How does a binder grip a surface where opposite charges sit among small nonpolar groups? On this GAF domain-containing protein from Acidobacteriota, the site combines a helix bearing Pro158, Ala159, Asp160, Gln162, Lys163 and Ser166 with the loop residues Lys37, Val154, Asp155 and Thr157.

The target sequence: MATPATSLAELAGACTKEGLTPLNGEKLAHLMAKQFKLQEDEVAILRIEETKLIFVYPMKLHDVGYIPVNATSSVAGRTAASKKPEVINNFAQTRHVSVFESVDLTGAHAPLGGEKHEHPIIQKLMSAPVVKDNKVAGVVQVCRKGLTGPSAGVDFTPADLQKLVSACGDIAKCF

The starting nanobody, numbered sequentially rather than by an antibody scheme: EVQLVESGGGVVQPGGSLRLSCVASRIILSEVDTAWYRQTPGNQRDWLATIDDEGKAFYADSVKGRFTVSRDNAKNTVYLQMNSLRPEDTALYYCRDDDNEYWGQGTLVTVSS

In silico complex, binder last:
Amino acid sequence: MATPATSLAELAGACTKEGLTPLNGEKLAHLMAKQFKLQEDEVAILRIEETKLIFVYPMKLHDVGYIPVNATSSVAGRTAASKKPEVINNFAQTRHVSVFESVDLTGAHAPLGGEKHEHPIIQKLMSAPVVKDNKVAGVVQVCRKGLTGPSAGVDFTPADLQKLVSACGDIAKCF
Amino acid sequence: EVQLVESGGGVVQPGGSLRLSCVASRIILSEVDTAWYRQTPGNQRDWLATIDDEGKAFYADSVKGRFTVSRDNAKNTVYLQMNSLRPEDTALYYCRDDDNEYWGQGTLVTVSS
């Protein structure tokens, strides 16, 4: 029998035995997308290896490269470096490159950075650390993509960020 | 013709309590995230508390432990119980449907001796 839809905590409990495999990362990401009413390509899960962040989800990005942990070069990197979650509702108006956006491998010839494209780009972003034993074990990012800020939907709220932080706590045991 | 109507504001002494109500029409509050914000003159609206569609409550650090958000689904009403009020809680208080970004008109709370 297929397992019915579960909470992140229940799914993370099952994942603790197997660890954060690509399949388990996908299951977690899809459940997060459903809970935040987002598309499956609007979620990223990264795990930390020493000073690097490696994509667990989307799986396509796992072998493309890594994101360094530092305060200056990326949102994901500074989330890991600072342990501070954040909301950016005007993301496309910054020139900071998100690896999550810039390595879209769907076959579109999207330029790097915040240039306008014929396909949706990240307009709004939340980034939160996965903290285990007072150490950063990973980063989760969720976003809203659109051709423009308004077309991407509503802004993320402070409560949305608290929900993401809570979700990161629920899944920390898989890291 | 979506409407959110706040009520229950007034003048109260420091240490006192008030309960604010937000009654909605043409929106079912049990299906959306409903939030309370407040605003003082010249400042941005500050988020205070949210109750989500599953009934889970979230609070800003500045009010946690003093304010409680709740919902009565039968009355399509969200409440903000405010206890241990301080002069800095003086503000115009707004109810908001966070999923659709609709605001109420606000109700004034004044905390002074």

All structures here are computed, and every effect on binding comes from a calculated score, not an experiment. Each step mutates the reference, the best design so far.

What does E101S do in the binder's CDR3?

The modelled interaction gets much weaker, with no reliable pose. Glu101 lies against target Val154 and hydrogen-bonds to the Asp155 backbone, despite the like charge nearby. Serine is probably too short for either job.

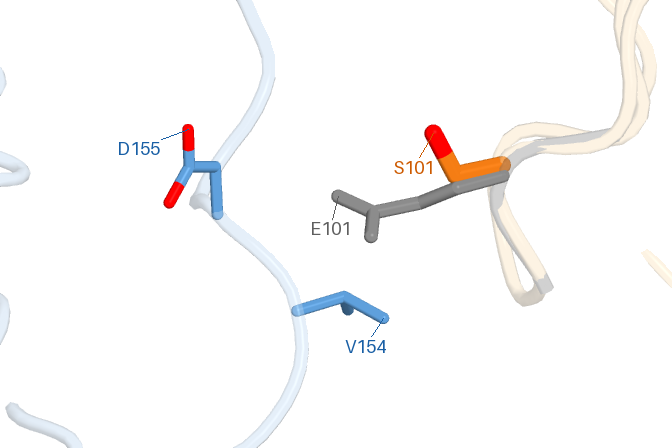
E101S on the reference pose near Val154 and Asp155, with the old side chain gray, the new one orange and target residues blue. Each close-up shows one of several predicted models, with close polar atoms joined by dashes; the text counts only contacts that most of the models share.

How do T50H and Y59N in CDR2 fare with D98T in CDR3?

The variant is far inferior by the score and cannot be placed confidently. In the reference, Thr50 rests on target Ala159, Asp98 on Thr157, and Tyr59 makes a backbone hydrogen bond with Gln162. Histidine may crowd Ala159, but no mutation can be singled out.

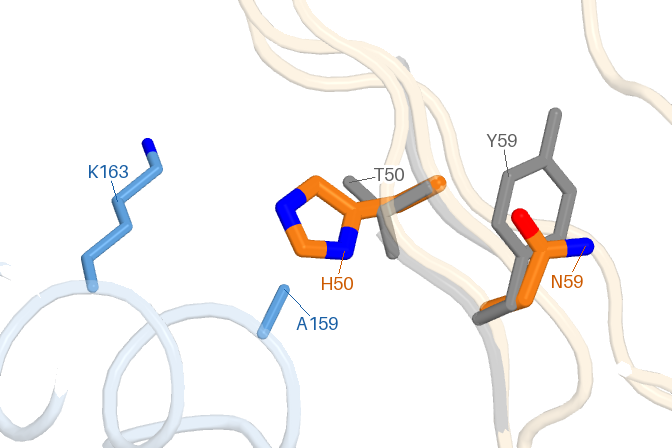
T50H and Y59N on the reference pose, with target Ala159 and Lys163.

What about D33N in CDR1, together with Y59H and D99E?

This design is predicted to bind much more weakly, and its pose is uncertain. Asparagine removes the charge that pairs Asp33 with target Lys163, while glutamate lengthens the partner of target Lys37. Either, or the new ring at 59, could be responsible.

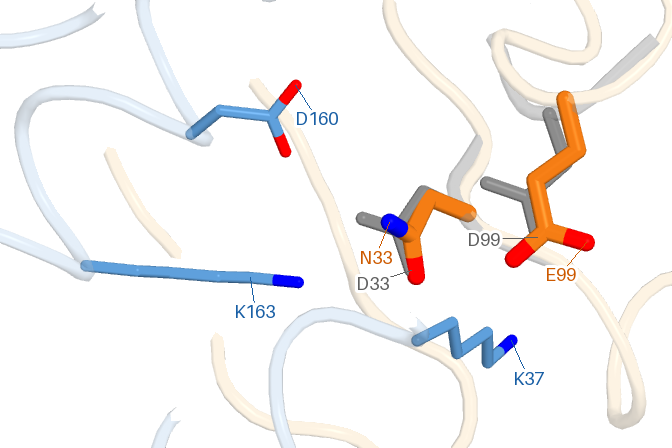
D99E and D33N on the reference pose, with target Lys37, Asp160 and Lys163.

What happens with D98N and D99S?

The pair is predicted to be strongly deleterious, leaving no dependable pose. Asp98 contacts target Thr157 and Asp99 forms a salt bridge with Lys37, so neutralizing both plausibly costs CDR3 an electrostatic anchor.

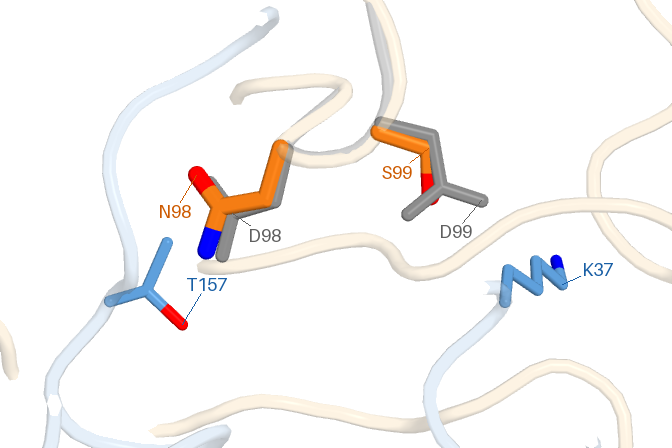
D98N and D99S on the reference pose, with target Lys37 and Thr157.

How does the binder respond to D52Y and A57L in CDR2, plus N100H in CDR3?

It is expected to be a stronger binder and becomes the reference. Asp52 offers packing and a salt bridge to target Lys163. Tyr52 instead lies against Ala159 and Lys163, hydrogen-bonding to both their neighbor Asp160 and the backbone at 159 and 160. Binder Glu54 now pairs with Lys163, Asp33 switches to Lys37, and Phe58 leaves Ala159. Positions 57 and 100 make no lasting contact, so tyrosine is the likeliest contributor, though it is not tested alone.

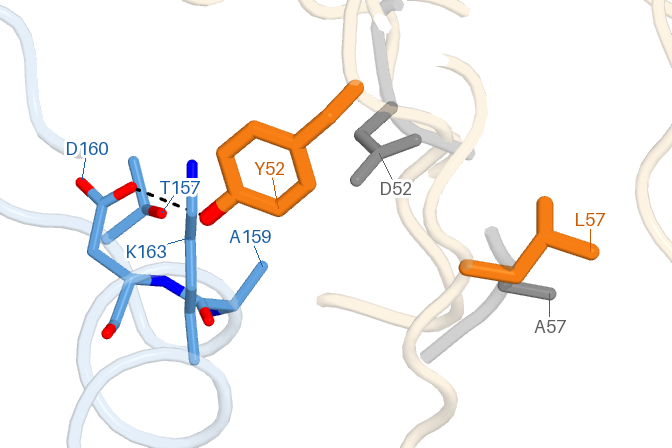
D52Y and A57L, with target Thr157, Ala159, Asp160 and Lys163.

What is the effect of E101I?

The modelled interaction gets weaker. Isoleucine keeps the contact with target Val154 and removes the like charge beside Asp155, while binder Phe58 picks up Ser166. These changes do not explain the loss, although a polar tip may suit this spot better.

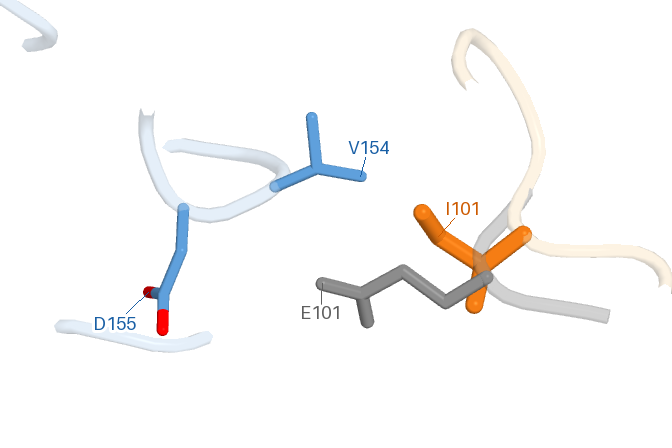
E101I, with target Val154 and Asp155.

And E54D, in CDR2?

It is predicted to be beneficial and is carried forward. Glu54 forms a salt bridge with target Lys163, whereas the shorter Asp54 has no persistent contact. The contacts leave the gain unexplained, but that bridge appears dispensable.

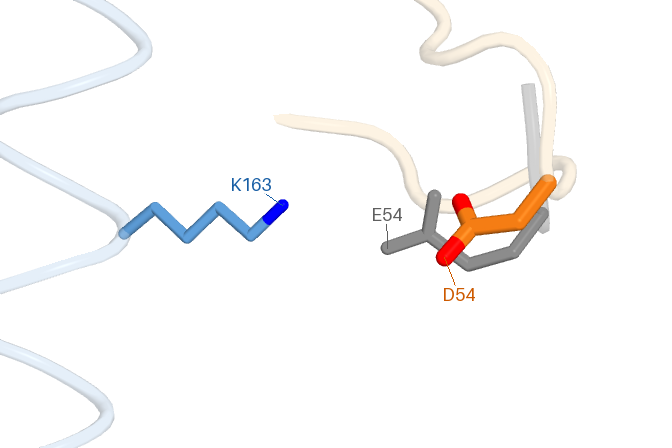
E54D, with target Lys163.

Where do Y52D and E101D lead?

The result is inferior by the score. Asp52 and Asp33 both regain salt bridges to target Lys163, and Asp99 settles against Lys37. However, the tyrosine's hydrogen bonds disappear, and Asp33 again sits near the like-charged target Asp160. Asp101 only grazes Val154 and misses the Asp155 backbone. Either mutation could account for the decline.

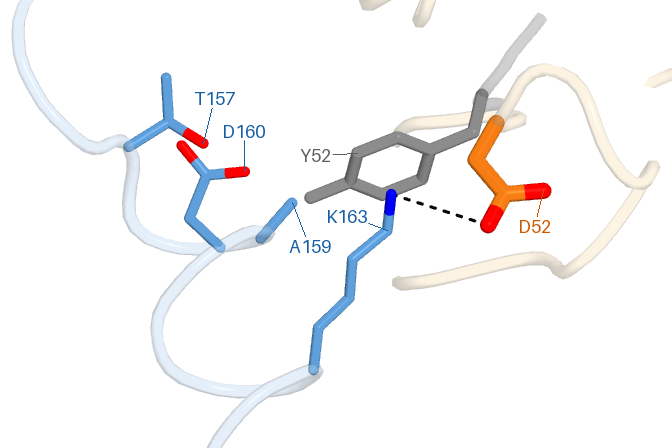
Y52D, with target Thr157, Ala159, Asp160 and Lys163.

What comes of D53R in CDR2 with D98Y and D99L?

A far weaker binder is expected, with no trustworthy pose. Arginine puts a positive charge where Asp53 pairs with target Lys37. Tyrosine adds bulk at Thr157, and leucine replaces an acid that skims Lys37 and Val154. Repulsion and crowding are both plausible.

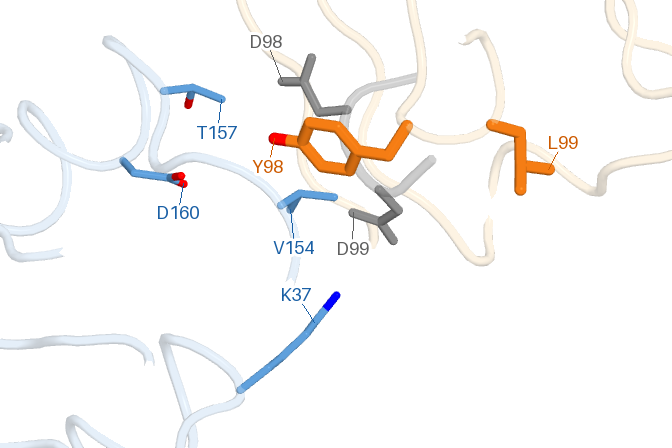
D98Y and D99L on the reference pose, with target Lys37, Val154, Thr157 and Asp160.

What does F58M change in CDR2?

Predicted binding becomes much weaker. Methionine still lies against target Gln162 and Lys163, but the pose moves. A flat, rigid ring may brace those long side chains better than a flexible chain can.

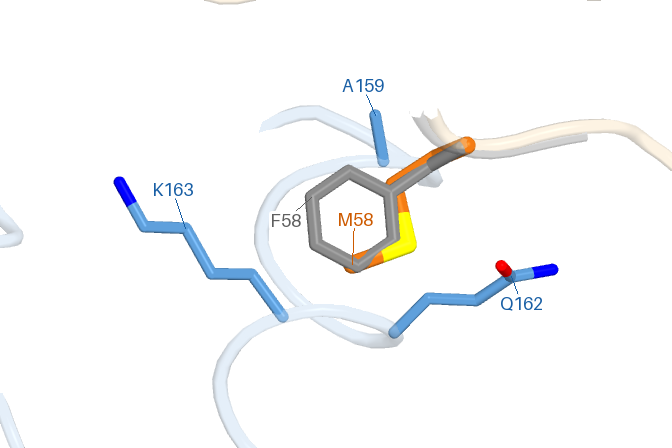
F58M, with target Ala159, Gln162 and Lys163.

How do D33E and F58G perform?

They are predicted to be highly deleterious, and the binder's placement is unresolved. Glycine removes the ring covering target Gln162 and Lys163, consistent with a need for it, though lengthening Asp33, here paired with Lys37, may also contribute.

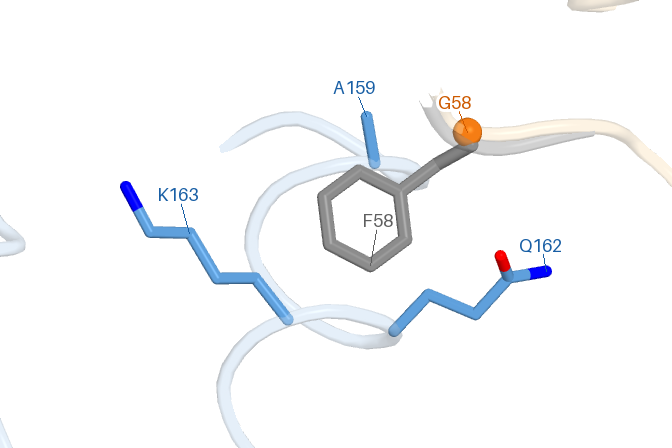
F58G on the reference pose, with target Ala159, Gln162 and Lys163.

What follows from F58L and D99P?

The modelled interaction weakens sharply, and no convincing pose emerges. Leucine offers target Gln162 and Lys163 no flat face. Proline removes an acid near Lys37 and may distort CDR3, so the two effects cannot be separated.

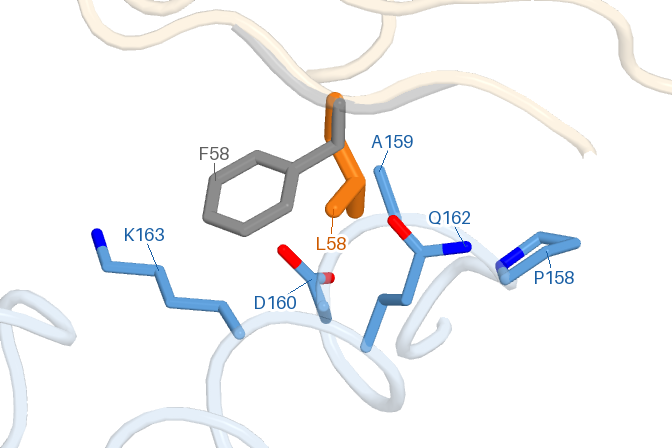
F58L on the reference pose, with target Pro158, Ala159, Asp160, Gln162 and Lys163.

What does D98F do by itself?

This variant is far inferior by the score, with its pose in doubt. Asp98 fits against target Thr157, where a large nonpolar ring may lack room. Since variants carrying threonine or asparagine also fare poorly, charge may matter as well as size.

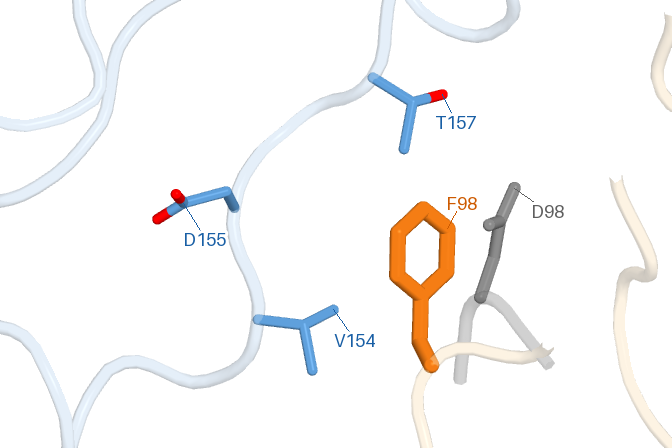
D98F on the reference pose, with target Val154, Asp155 and Thr157.

How do D53E and K56T work out in CDR2?

The design is predicted to bind more tightly and becomes the reference. Glu53 keeps the salt bridge to target Lys37, and binder Asp99 regains its own. Lys56 only brushes target Gln35, and Thr56 makes no regular contact. Longer reach or one less positive charge could help the acids gather around Lys37.

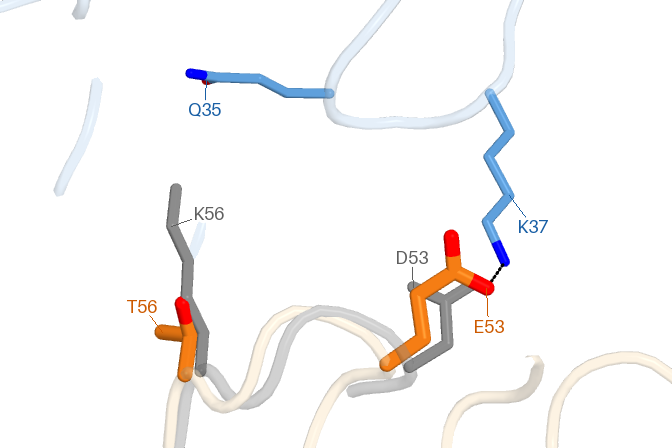
D53E and K56T, with target Gln35 and Lys37.

What about Y52S with F58L?

The variant is expected to be a much weaker binder. Ser52 hydrogen-bonds to target Lys163 but loses the tyrosine's packing and its bonds to Ala159 and Asp160. Leu58 touches Ala159, Gln162 and Lys163, and Asp33 pairs with Lys163, while framework Trp47 loses Gln162. The new contacts apparently cannot replace two aromatic rings.

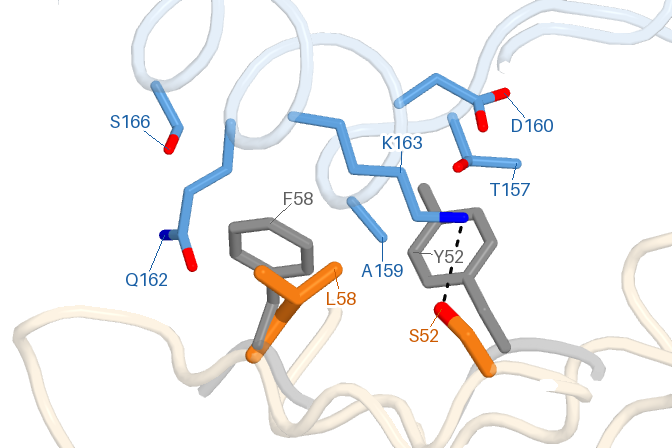
F58L and Y52S, with target Thr157, Ala159, Asp160, Gln162, Lys163 and Ser166.

What is the outcome of Y52F and E53Q?

Together they are predicted to bind far more weakly. Phe52 still covers target Ala159 and Lys163 but has no hydroxyl for hydrogen bonding. Neutral Gln53 scarcely reaches Lys37, and the pose shifts. Both polar interactions may matter, though their shares are unknown.

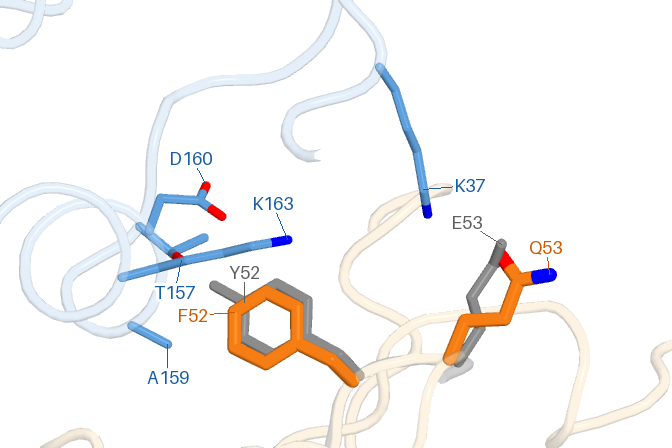
Y52F and E53Q, with target Lys37, Thr157, Ala159, Asp160 and Lys163.

Which design is best overall?

It carries D52Y, D53E, E54D, K56T, A57L and N100H, has a confidently modelled interface, and is far superior to the start by the score: EVQLVESGGGVVQPGGSLRLSCVASRIILSEVDTAWYRQTPGNQRDWLATIYEDGTLFYADSVKGRFTVSRDNAKNTVYLQMNSLRPEDTALYYCRDDDHEYWGQGTLVTVSS

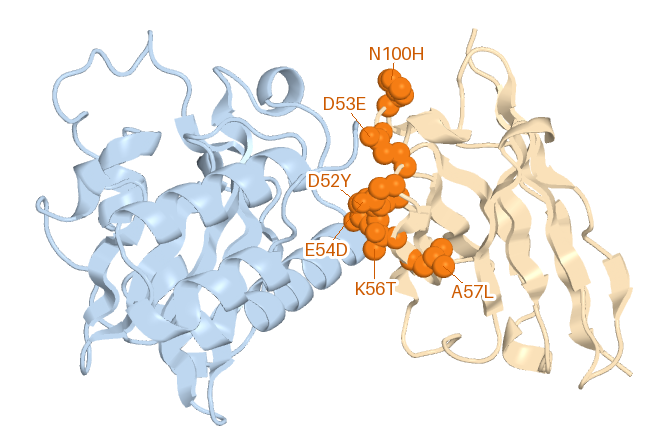
The final complex, with the target pale blue, the binder pale orange and the mutated side chains as orange spheres.

What does this target want from a binder?

The predictions favor aromatic cover on the helix. Binder Tyr52 combines packing with hydrogen bonds around target Ala159 and Asp160, and Phe58 lies over Gln162 and Lys163. Trp47, never mutated, covers Pro158, Ala159 and Gln162, with support from the small Thr50 and the backbone bond at Tyr59.

At the target's loops, the predictions favor acids: binder Glu53 and Asp99 for Lys37, a compact Asp98 against Thr157, and Glu101 reaching Val154 and the Asp155 backbone. They disfavor nonaromatic residues at 58, bulk at 98, a shortened or nonpolar 101, and combinations that strip the tyrosine hydroxyl or the acids facing Lys37. Salt bridges to Lys163 appear optional, as the best design has none.